Client: The target is a core-binding (CB) domain-containing protein from Legionella, and the binder is a nanobody.
Target sequence: MSRKQKLTQTMIQYLKQDNQGSLNTRQVRLFSMNRIIDDLFAARIVPITWYALTTEHIKKLVSYWQNKGLKMATIMNYLVCLRYFLNKINHTIEGIDNQSLSLVKPRNNMKPEIHSDTILNAINEPLAYLLFALQAKFGLTLLESMFLVPAIHIHENELWITREISTNRKDRLIPIINEEQQIIITKLVTLTENKKSLHQQFGEHHLRLAYKFALSALKLPTQVSYRYLYAKSRFDHLCKNHSKSDAKKMVITETNINKTSPLWNTIHE
Starting nanobody, each chain being numbered straight through as shown: QVQLQESGGGLVQPGGSLRLSCAASGTDISKSLMGWYRQAPGKERELVASIFTSGLTYYAESVEGRFTISRDNVKNTLYLQMNSLKPEDTAMYYCRDLWTSSWGQGTQVTVSS

Predicted structure:
Amino acid sequence: MSRKQKLTQTMIQYLKQDNQGSLNTRQVRLFSMNRIIDDLFAARIVPITWYALTTEHIKKLVSYWQNKGLKMATIMNYLVCLRYFLNKINHTIEGIDNQSLSLVKPRNNMKPEIHSDTILNAINEPLAYLLFALQAKFGLTLLESMFLVPAIHIHENELWITREISTNRKDRLIPIINEEQQIIITKLVTLTENKKSLHQQFGEHHLRLAYKFALSALKLPTQVSYRYLYAKSRFDHLCKNHSKSDAKKMVITETNINKTSPLWNTIHE
Amino acid sequence: QVQLQESGGGLVQPGGSLRLSCAASGTDISKSLMGWYRQAPGKERELVASIFTSGLTYYAESVEGRFTISRDNVKNTLYLQMNSLKPEDTAMYYCRDLWTSSWGQGTQVTVSS
Repeated sequence: MSRKQKLTQTMIQYLKQDNQGSLNTRQVRLFSMNRIIDDLFAARIVPITWYALTTEHIKKLVSYWQNKGLKMATIMNYLVCLRYFLNKINHTIEGIDNQSLSLVKPRNNMKPEIHSDTILNAINEPLAYLLFALQAKFGLTLLESMFLVPAIHIHENELWITREISTNRKDRLIPIINEEQQIIITKLVTLTENKKSLHQQFGEHHLRLAYKFALSALKLPTQVSYRYLYAKSRFDHLCKNHSKSDAKKMVITETNINKTSPLWNTIHE
Repeated sequence: QVQLQESGGGLVQPGGSLRLSCAASGTDISKSLMGWYRQAPGKERELVASIFTSGLTYYAESVEGRFTISRDNVKNTLYLQMNSLKPEDTAMYYCRDLWTSSWGQGTQVTVSS
């Protein structure tokens, strides 16, 4: 009996005897599980049994679905069915919730990416490097990174993110406190000739194209805000000398991230 | 020391063609984002076309379908093939290495009305 036949038999055995949920819900589970089995085979990540399924298998499966262009809601629905089935067979796998798999906009479940320096060293496109670095090391949104004018917004010890470029139309200050930040500023100033934003010089379409291709080549999502890397790093730094509550208030002041944002659940963890 | 030298500009009738060249030294254009810019009298300098390290190309809407950017990595030379030229294409054309932020001297393209 092939692995596919064994996996399918086990799945049918448990789900056919399951009477929880409406008929439609049960039919959707069966359909979804058959699709998951097919996709495990197509992605060449087939466990010998369901009990041999690991966190790594599931991460690869999610990457496979993302690369195929499945909508986030579809991926999340498949995983609901998979987690339900794994619970039915009493197979506990850590780190397969949506938060751990980074499948939703950060709410209370997103974990921060902590390897920003590795990513920055791998980016070979100067525009994409700057757009990622301004998000990850200064907490700017992608649009704010495009509209920053060095001569107006960069000062000796801080960035002045004025309401005209701020995504939420509120002024804020971001401290410039380390050598990594200075290196990024110097490259931005040189490339823009100090007087123009990236947007004014290259246009939004060109910037998005450069950004998309560079991040896709590194297999990084382009629809994720990388400013959480700044927020996490800054929060951890501030917690050395401040309470968590005060550190959060300081990062909110620097980023204008809403205090009720699900991002804070990710950062606190 | 990065040096960029443009050539190939000149006077051409509407509908004609020109090929611009940019010889580079002191930089490896295969490892950088390279671009062609133009500046018409009284206007701001604008990006016309660029070529990424991957070989992917970008074109301004006004020239898409008529212009082709390319490079020869052996000669370390950037090209702009300009076809179906219009009077609106009249400008000084500049080569730029975006990674080093280096500019060439420019070459004049004039399309007679």
The structures and the binding changes we discuss all come from a computer model's predictions, and none were measured in a lab. The first mutant is L to S at position 56 of the binder. What does that do?

Consultant: L56 sits in CDR2, where its apolar side chain rests on the target's L209. With serine there, predicted binding is greatly reduced, so the starting design remains the running best. The model no longer settles on a dependable placement for S56. Size is a likely reason: serine is much smaller than leucine and probably leaves the space poorly filled.

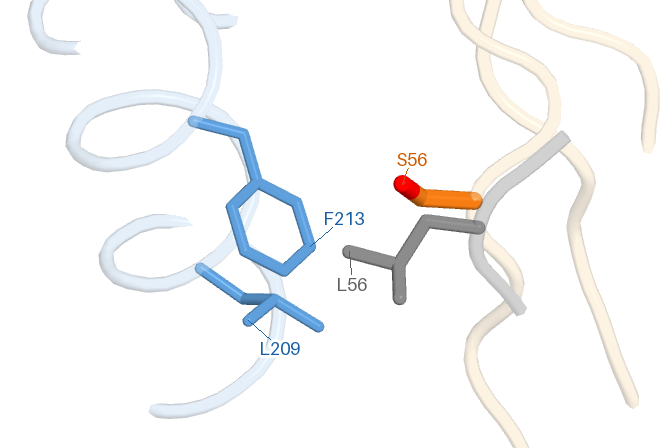
L56S in close-up, with the old side chain in gray, the new one in orange and the target's L209 and F213 in blue. Only one of the repeated predictions is pictured each time, with dashes for its possible hydrogen bonds; the description keeps to bonds found in a majority of the models.

Client: Staying in CDR2, what about F to M at position 52?

Consultant: F52 lies against the target's H206, L209 and A210. Changing it to methionine leaves predicted binding essentially unchanged, and the mutation is not carried forward. M52 keeps all three of those contacts and also touches the target's E125. Both side chains are large and apolar, which probably explains why one can stand in for the other.

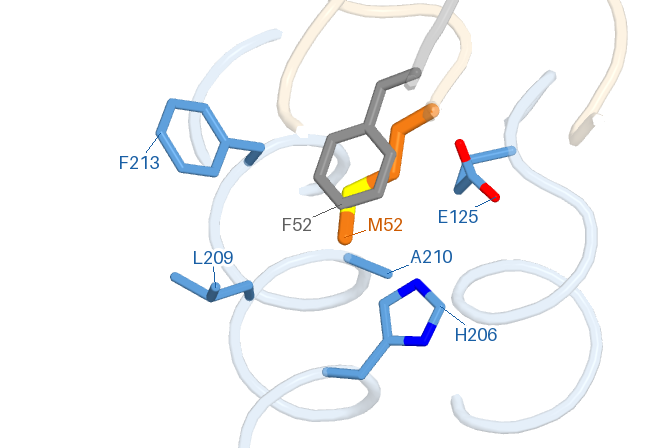
F52M in close-up, with the target's E125, H206, L209, A210 and F213.

Client: Now CDR3. What if R becomes I at position 96?

Consultant: R96 is a polar anchor. Its side chain hydrogen-bonds to the backbone of the target's L191 and to Q201. The mutation is expected to hurt badly, and the running best stays as it was. I96 has no reliable position in the model. Isoleucine is apolar and cannot form the hydrogen bonds that arginine's side chain makes, which is the probable cause.

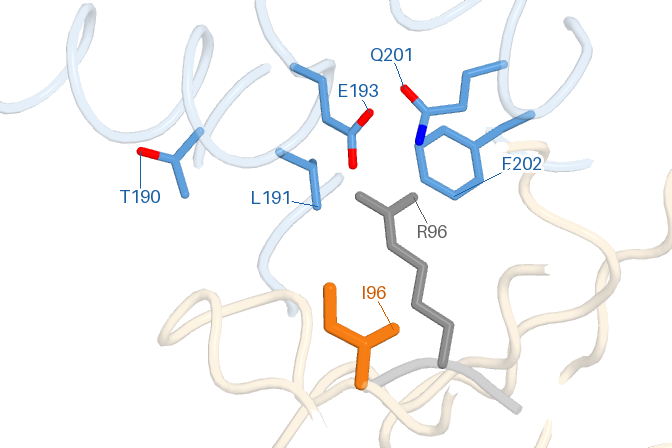
R96I in close-up, with the target's T190, L191, E193, Q201 and F202.

Client: Back at position 52, how does F to Y compare? It keeps the ring.

Consultant: The starting point is the same F52, packed on the target's H206, L209 and A210. This time predicted binding is greatly reduced, and phenylalanine stays. The model gives no trustworthy pose for Y52. As the ring is common to both residues, the added hydroxyl is the natural suspect: it puts a polar group where the neighbors include the apolar L209 and A210.

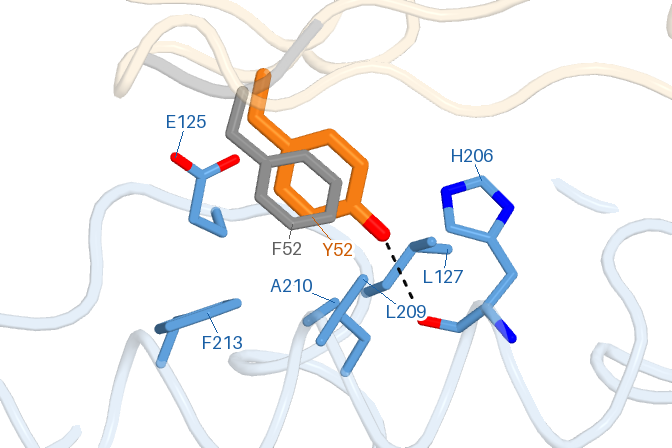
F52Y in close-up, with the target's E125, L127, H206, L209, A210 and F213.

Client: Next door, T to R at position 53. The target has an acidic residue nearby, doesn't it?

Consultant: It does, E125. T53, also in CDR2, hydrogen-bonds to it through both its backbone and its side chain. Even so, predicted binding is reduced with arginine, though less drastically than with F52Y, and the running best keeps T53. R53 cannot be placed with confidence. Opposite charges alone would favor this mutant, so the likelier problem is bulk, with arginine being far larger than threonine.

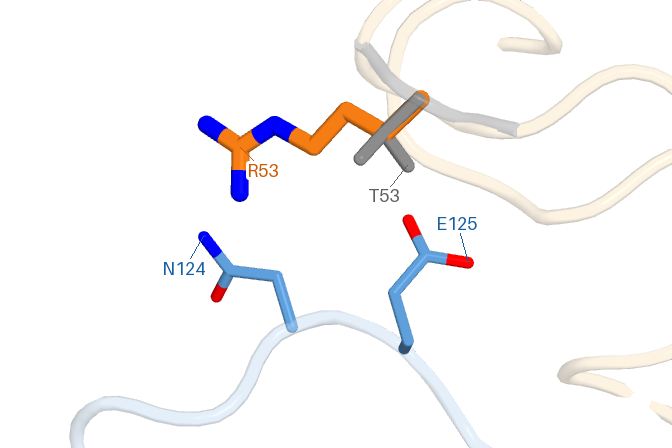
T53R in close-up, laid onto the earlier design's pose, with the target's N124 and E125.

Client: And S to D at position 54?

Consultant: S54 follows T53 in CDR2 and makes only glancing contact with the target's E125. The mutation is expected to hurt severely, and it is dropped. The model offers no firm position for D54. Charge is a plausible reason, since aspartate brings a second negative group close to the one already on E125.

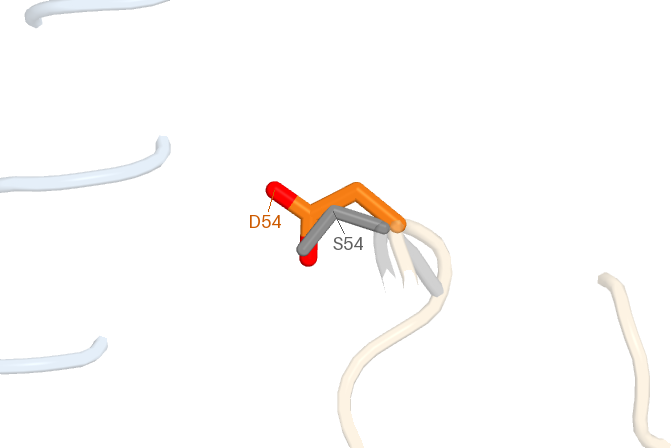
S54D in close-up, laid onto the earlier design's pose, with no target residue near enough to be drawn.

Client: In CDR1, what happens with L to N at position 33?

Consultant: L33 packs against the target's P126 and L127. With asparagine, predicted binding is greatly reduced, and the running best is still the starting design. N33 has no well-defined contacts in the model. Asparagine probably gives up leucine's apolar packing without gaining a dependable contact in exchange.

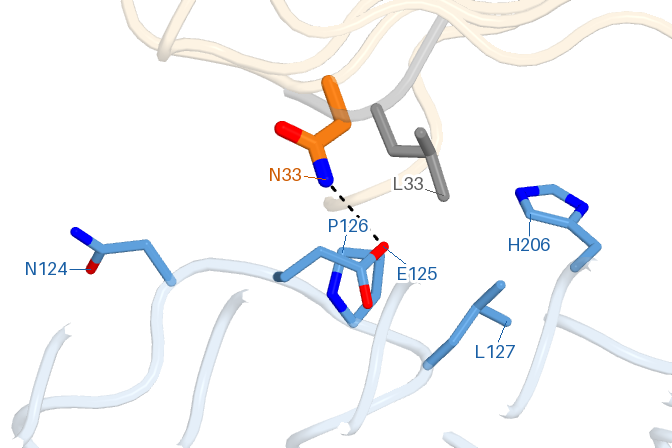
L33N in close-up, with the target's N124, E125, P126, L127 and H206.

Client: What about a much larger side chain in CDR2, T to W at position 57?

Consultant: T57 has no lasting contact with the target. Predicted binding is reduced by the change, and threonine is kept. W57 makes no steady contact either, so the contacts do not explain the loss. All they show is that the extra aromatic surface finds no stable partner on the target.

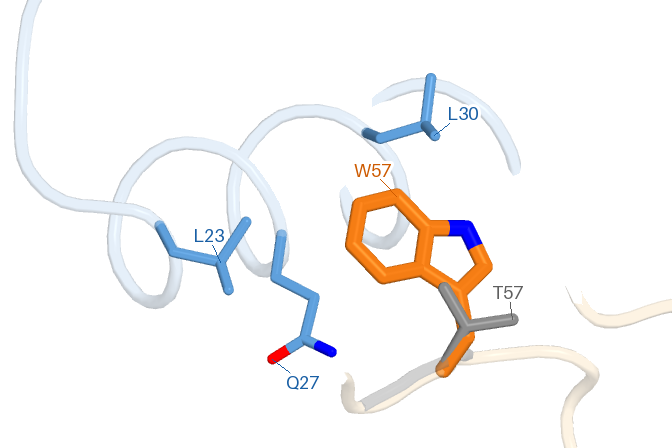
T57W in close-up, with the old binder laid onto the new pose and the target's L23, Q27 and L30.

Client: Then Y to D at position 58?

Consultant: Y58, toward the end of CDR2, packs on two target histidines, H205 and H206. Swapping in aspartate is expected to hurt greatly, so the running best does not change. D58 is left without a confident placement. The mutant loses the aromatic ring that covered the histidines, and a small charged group is probably a poor replacement for that surface.

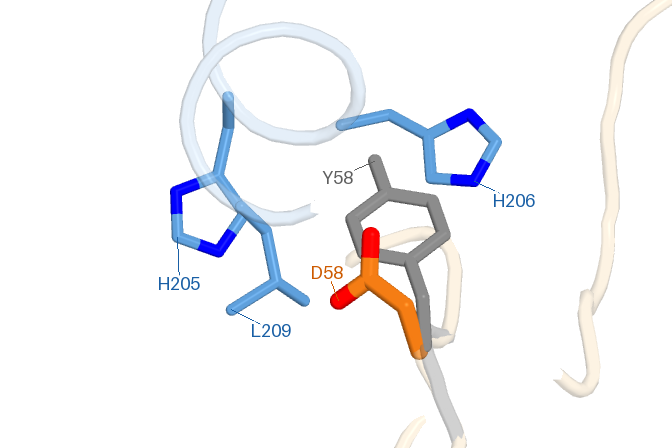
Y58D in close-up, laid onto the earlier design's pose, with the target's H205, H206 and L209.

Client: Let's return to position 56 and try L to N.

Consultant: The leucine is still in place there, resting on the target's L209. Predicted binding is improved, and L56N becomes the running best. N56 packs on the target's F213 instead of L209. Elsewhere, the binder's F52 also reaches F213, and W99 in CDR3 now touches E125. Asparagine is polar like serine but larger, which may be why it finds a partner where serine does not.

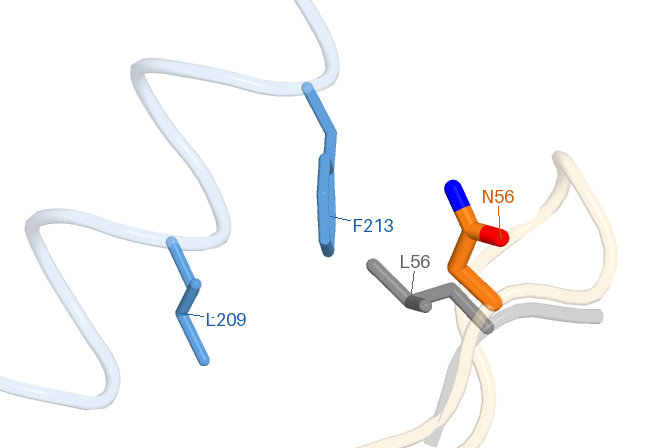
L56N in close-up, with the target's L209 and F213.

Client: With N56 in place, what does F to L at position 52 do?

Consultant: In this background F52 has a wide footprint on the target: E125, H206, L209, A210 and F213. Predicted binding is reduced with leucine, and phenylalanine stays. L52 keeps only H206 and A210. N56 also loses its contact with F213, and the binder's L98 loses one with L127. Leucine is apolar but smaller than phenylalanine, so it probably covers too little of the surface.

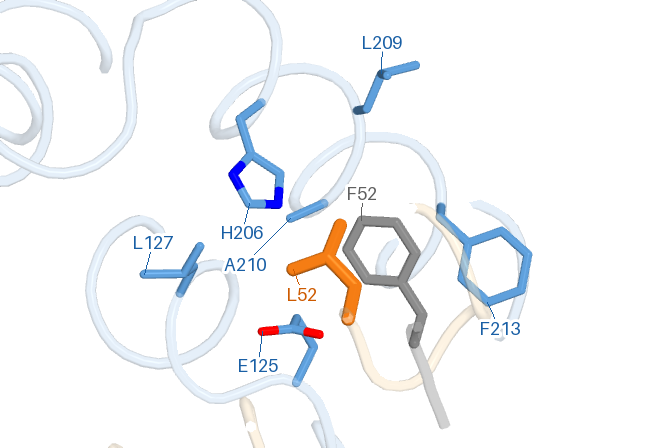
F52L in close-up, with the target's E125, L127, H206, L209, A210 and F213.

Client: And S to Y at position 50?

Consultant: S50 is a small CDR2 residue that hydrogen-bonds to the target's H206. Tyrosine there is expected to hurt severely, and the running best keeps its serine. Y50 does not settle into a believable pose. Tyrosine also carries a hydroxyl, so polarity is not the obvious difference. Its much greater size probably is.

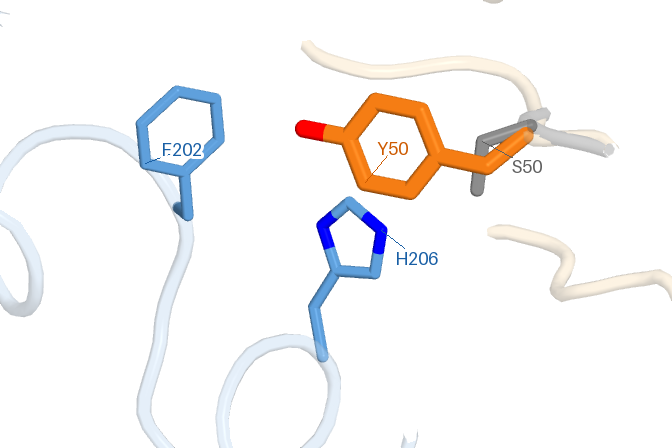
S50Y in close-up, laid onto the earlier design's pose, with the target's F202 and H206.

Client: Position 53 again, this time T to H?

Consultant: T53 still makes its backbone and side-chain hydrogen bonds to the target's E125, and it now packs on that residue as well. With histidine, predicted binding is greatly reduced, and the mutation is rejected. H53 has no secure placement. As with arginine at this position, the side chain is considerably larger than threonine, and that is the simplest shared explanation.

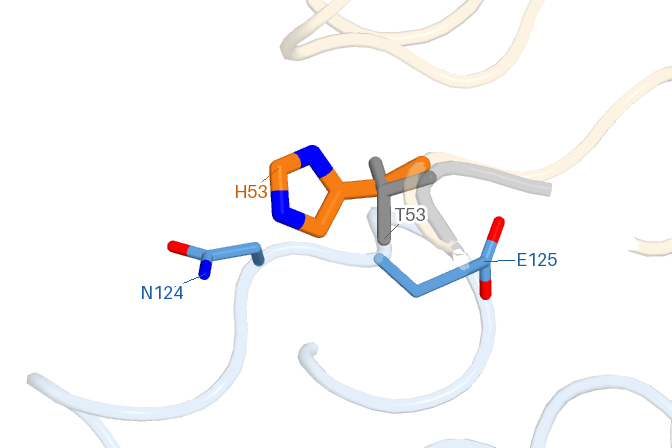
T53H in close-up, with the target's N124 and E125.

Client: Now a double mutant in CDR1: I to V at position 29 together with K to S at position 31.

Consultant: Neither residue does much at the interface. I29 has no steady contact, and K31 only grazes the target's N124. Predicted binding is improved, and both mutations are carried forward. Yet V29 and S31 make no lasting contact, and the binder's Y58 even loses its packing on L209. The contacts therefore don't account for the gain, and since the two changes were made together, neither can be given the credit.

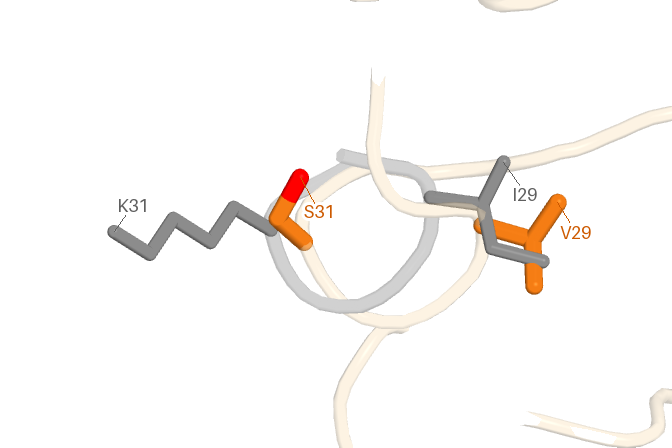
I29V and K31S in close-up, with no target residue near enough to be drawn.

Client: On top of those, L to Q at position 33?

Consultant: L33 is still packed on the target's P126 and L127. This mutation is expected to help greatly, and it joins the running best. Q33 stays against P126 and gains a hydrogen bond to H206. The binder's Y37 now hydrogen-bonds to Q201, while R96 adds a hydrogen bond to the backbone of T190 and packs on L191. L98 gives up L127. Glutamine probably succeeds because its polar group finds a partner, which makes up for the lost apolar packing.

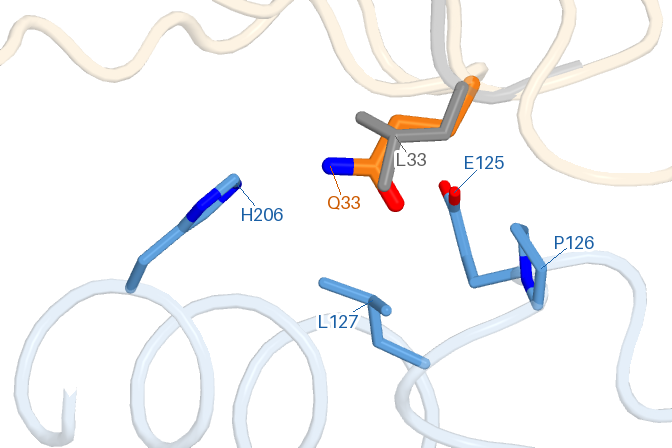
L33Q in close-up, with the target's E125, P126, L127 and H206.

Client: And Y to F at position 58?

Consultant: Y58 packs on the target's H205 and H206. Predicted binding is essentially unchanged, so the running best keeps tyrosine. F58 packs on the same two histidines. The aromatic ring seems to be what matters here, with the hydroxyl adding little.

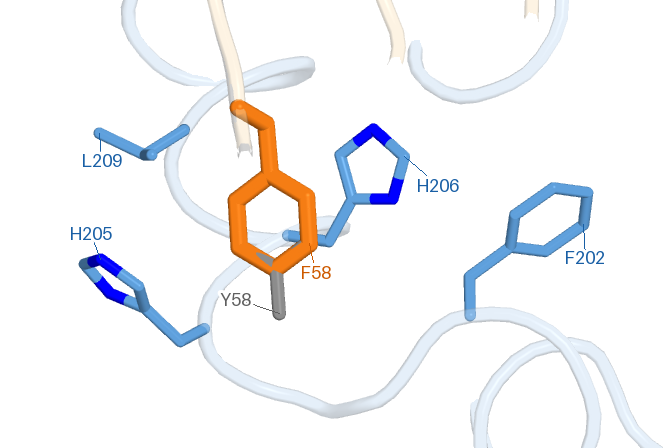
Y58F in close-up, with the old binder laid onto the new pose and the target's F202, H205, H206 and L209.

Client: Where does that leave the design?

Consultant: The overall best carries I29V, K31S, L33Q and L56N, and its predicted binding is greatly improved over the starting design.
Final nanobody: QVQLQESGGGLVQPGGSLRLSCAASGTDVSSSQMGWYRQAPGKERELVASIFTSGNTYYAESVEGRFTISRDNVKNTLYLQMNSLKPEDTAMYYCRDLWTSSWGQGTQVTVSS

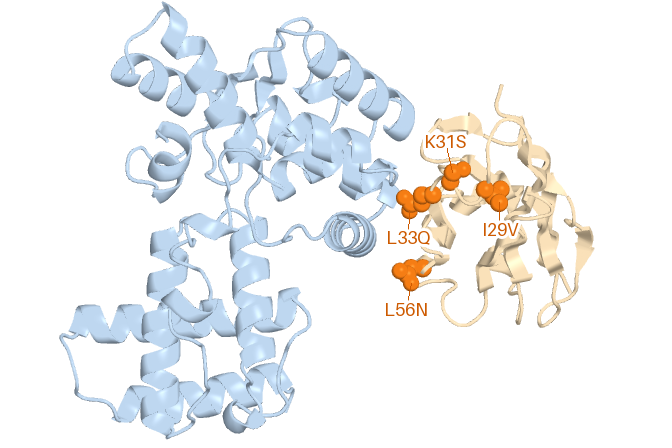
The whole final complex, with the target in pale blue, the binder in pale orange and the side chains that differ from the start as orange spheres.

Client: So what does this target want from a binder?

Consultant: The predictions favor a CDR2 that fits closely over the target's H205, H206, A210 and F213. Position 52 wants a large, apolar side chain: phenylalanine or methionine, while leucine falls short and tyrosine fails. Position 58 wants an aromatic ring, not an acid. Positions 50 and 53 want to stay small and able to hydrogen-bond, to H206 and E125 respectively, and position 54 should not bring a negative charge near E125. At position 56, asparagine is favored over leucine, and serine is poor.

In CDR1, position 33 favors glutamine, which can rest on P126 and hydrogen-bond to H206. Asparagine does badly there, though it was tried in an earlier background. In CDR3, R96 should keep its hydrogen bonds to Q201 and the backbone around T190 and L191. W99 and L98 also make broad contacts, but no mutant tests them.

Some doubt remains away from the direct contacts. V29 and S31 are favored only as a pair, and tryptophan at position 57 is best avoided, in both cases for reasons the contacts do not reveal.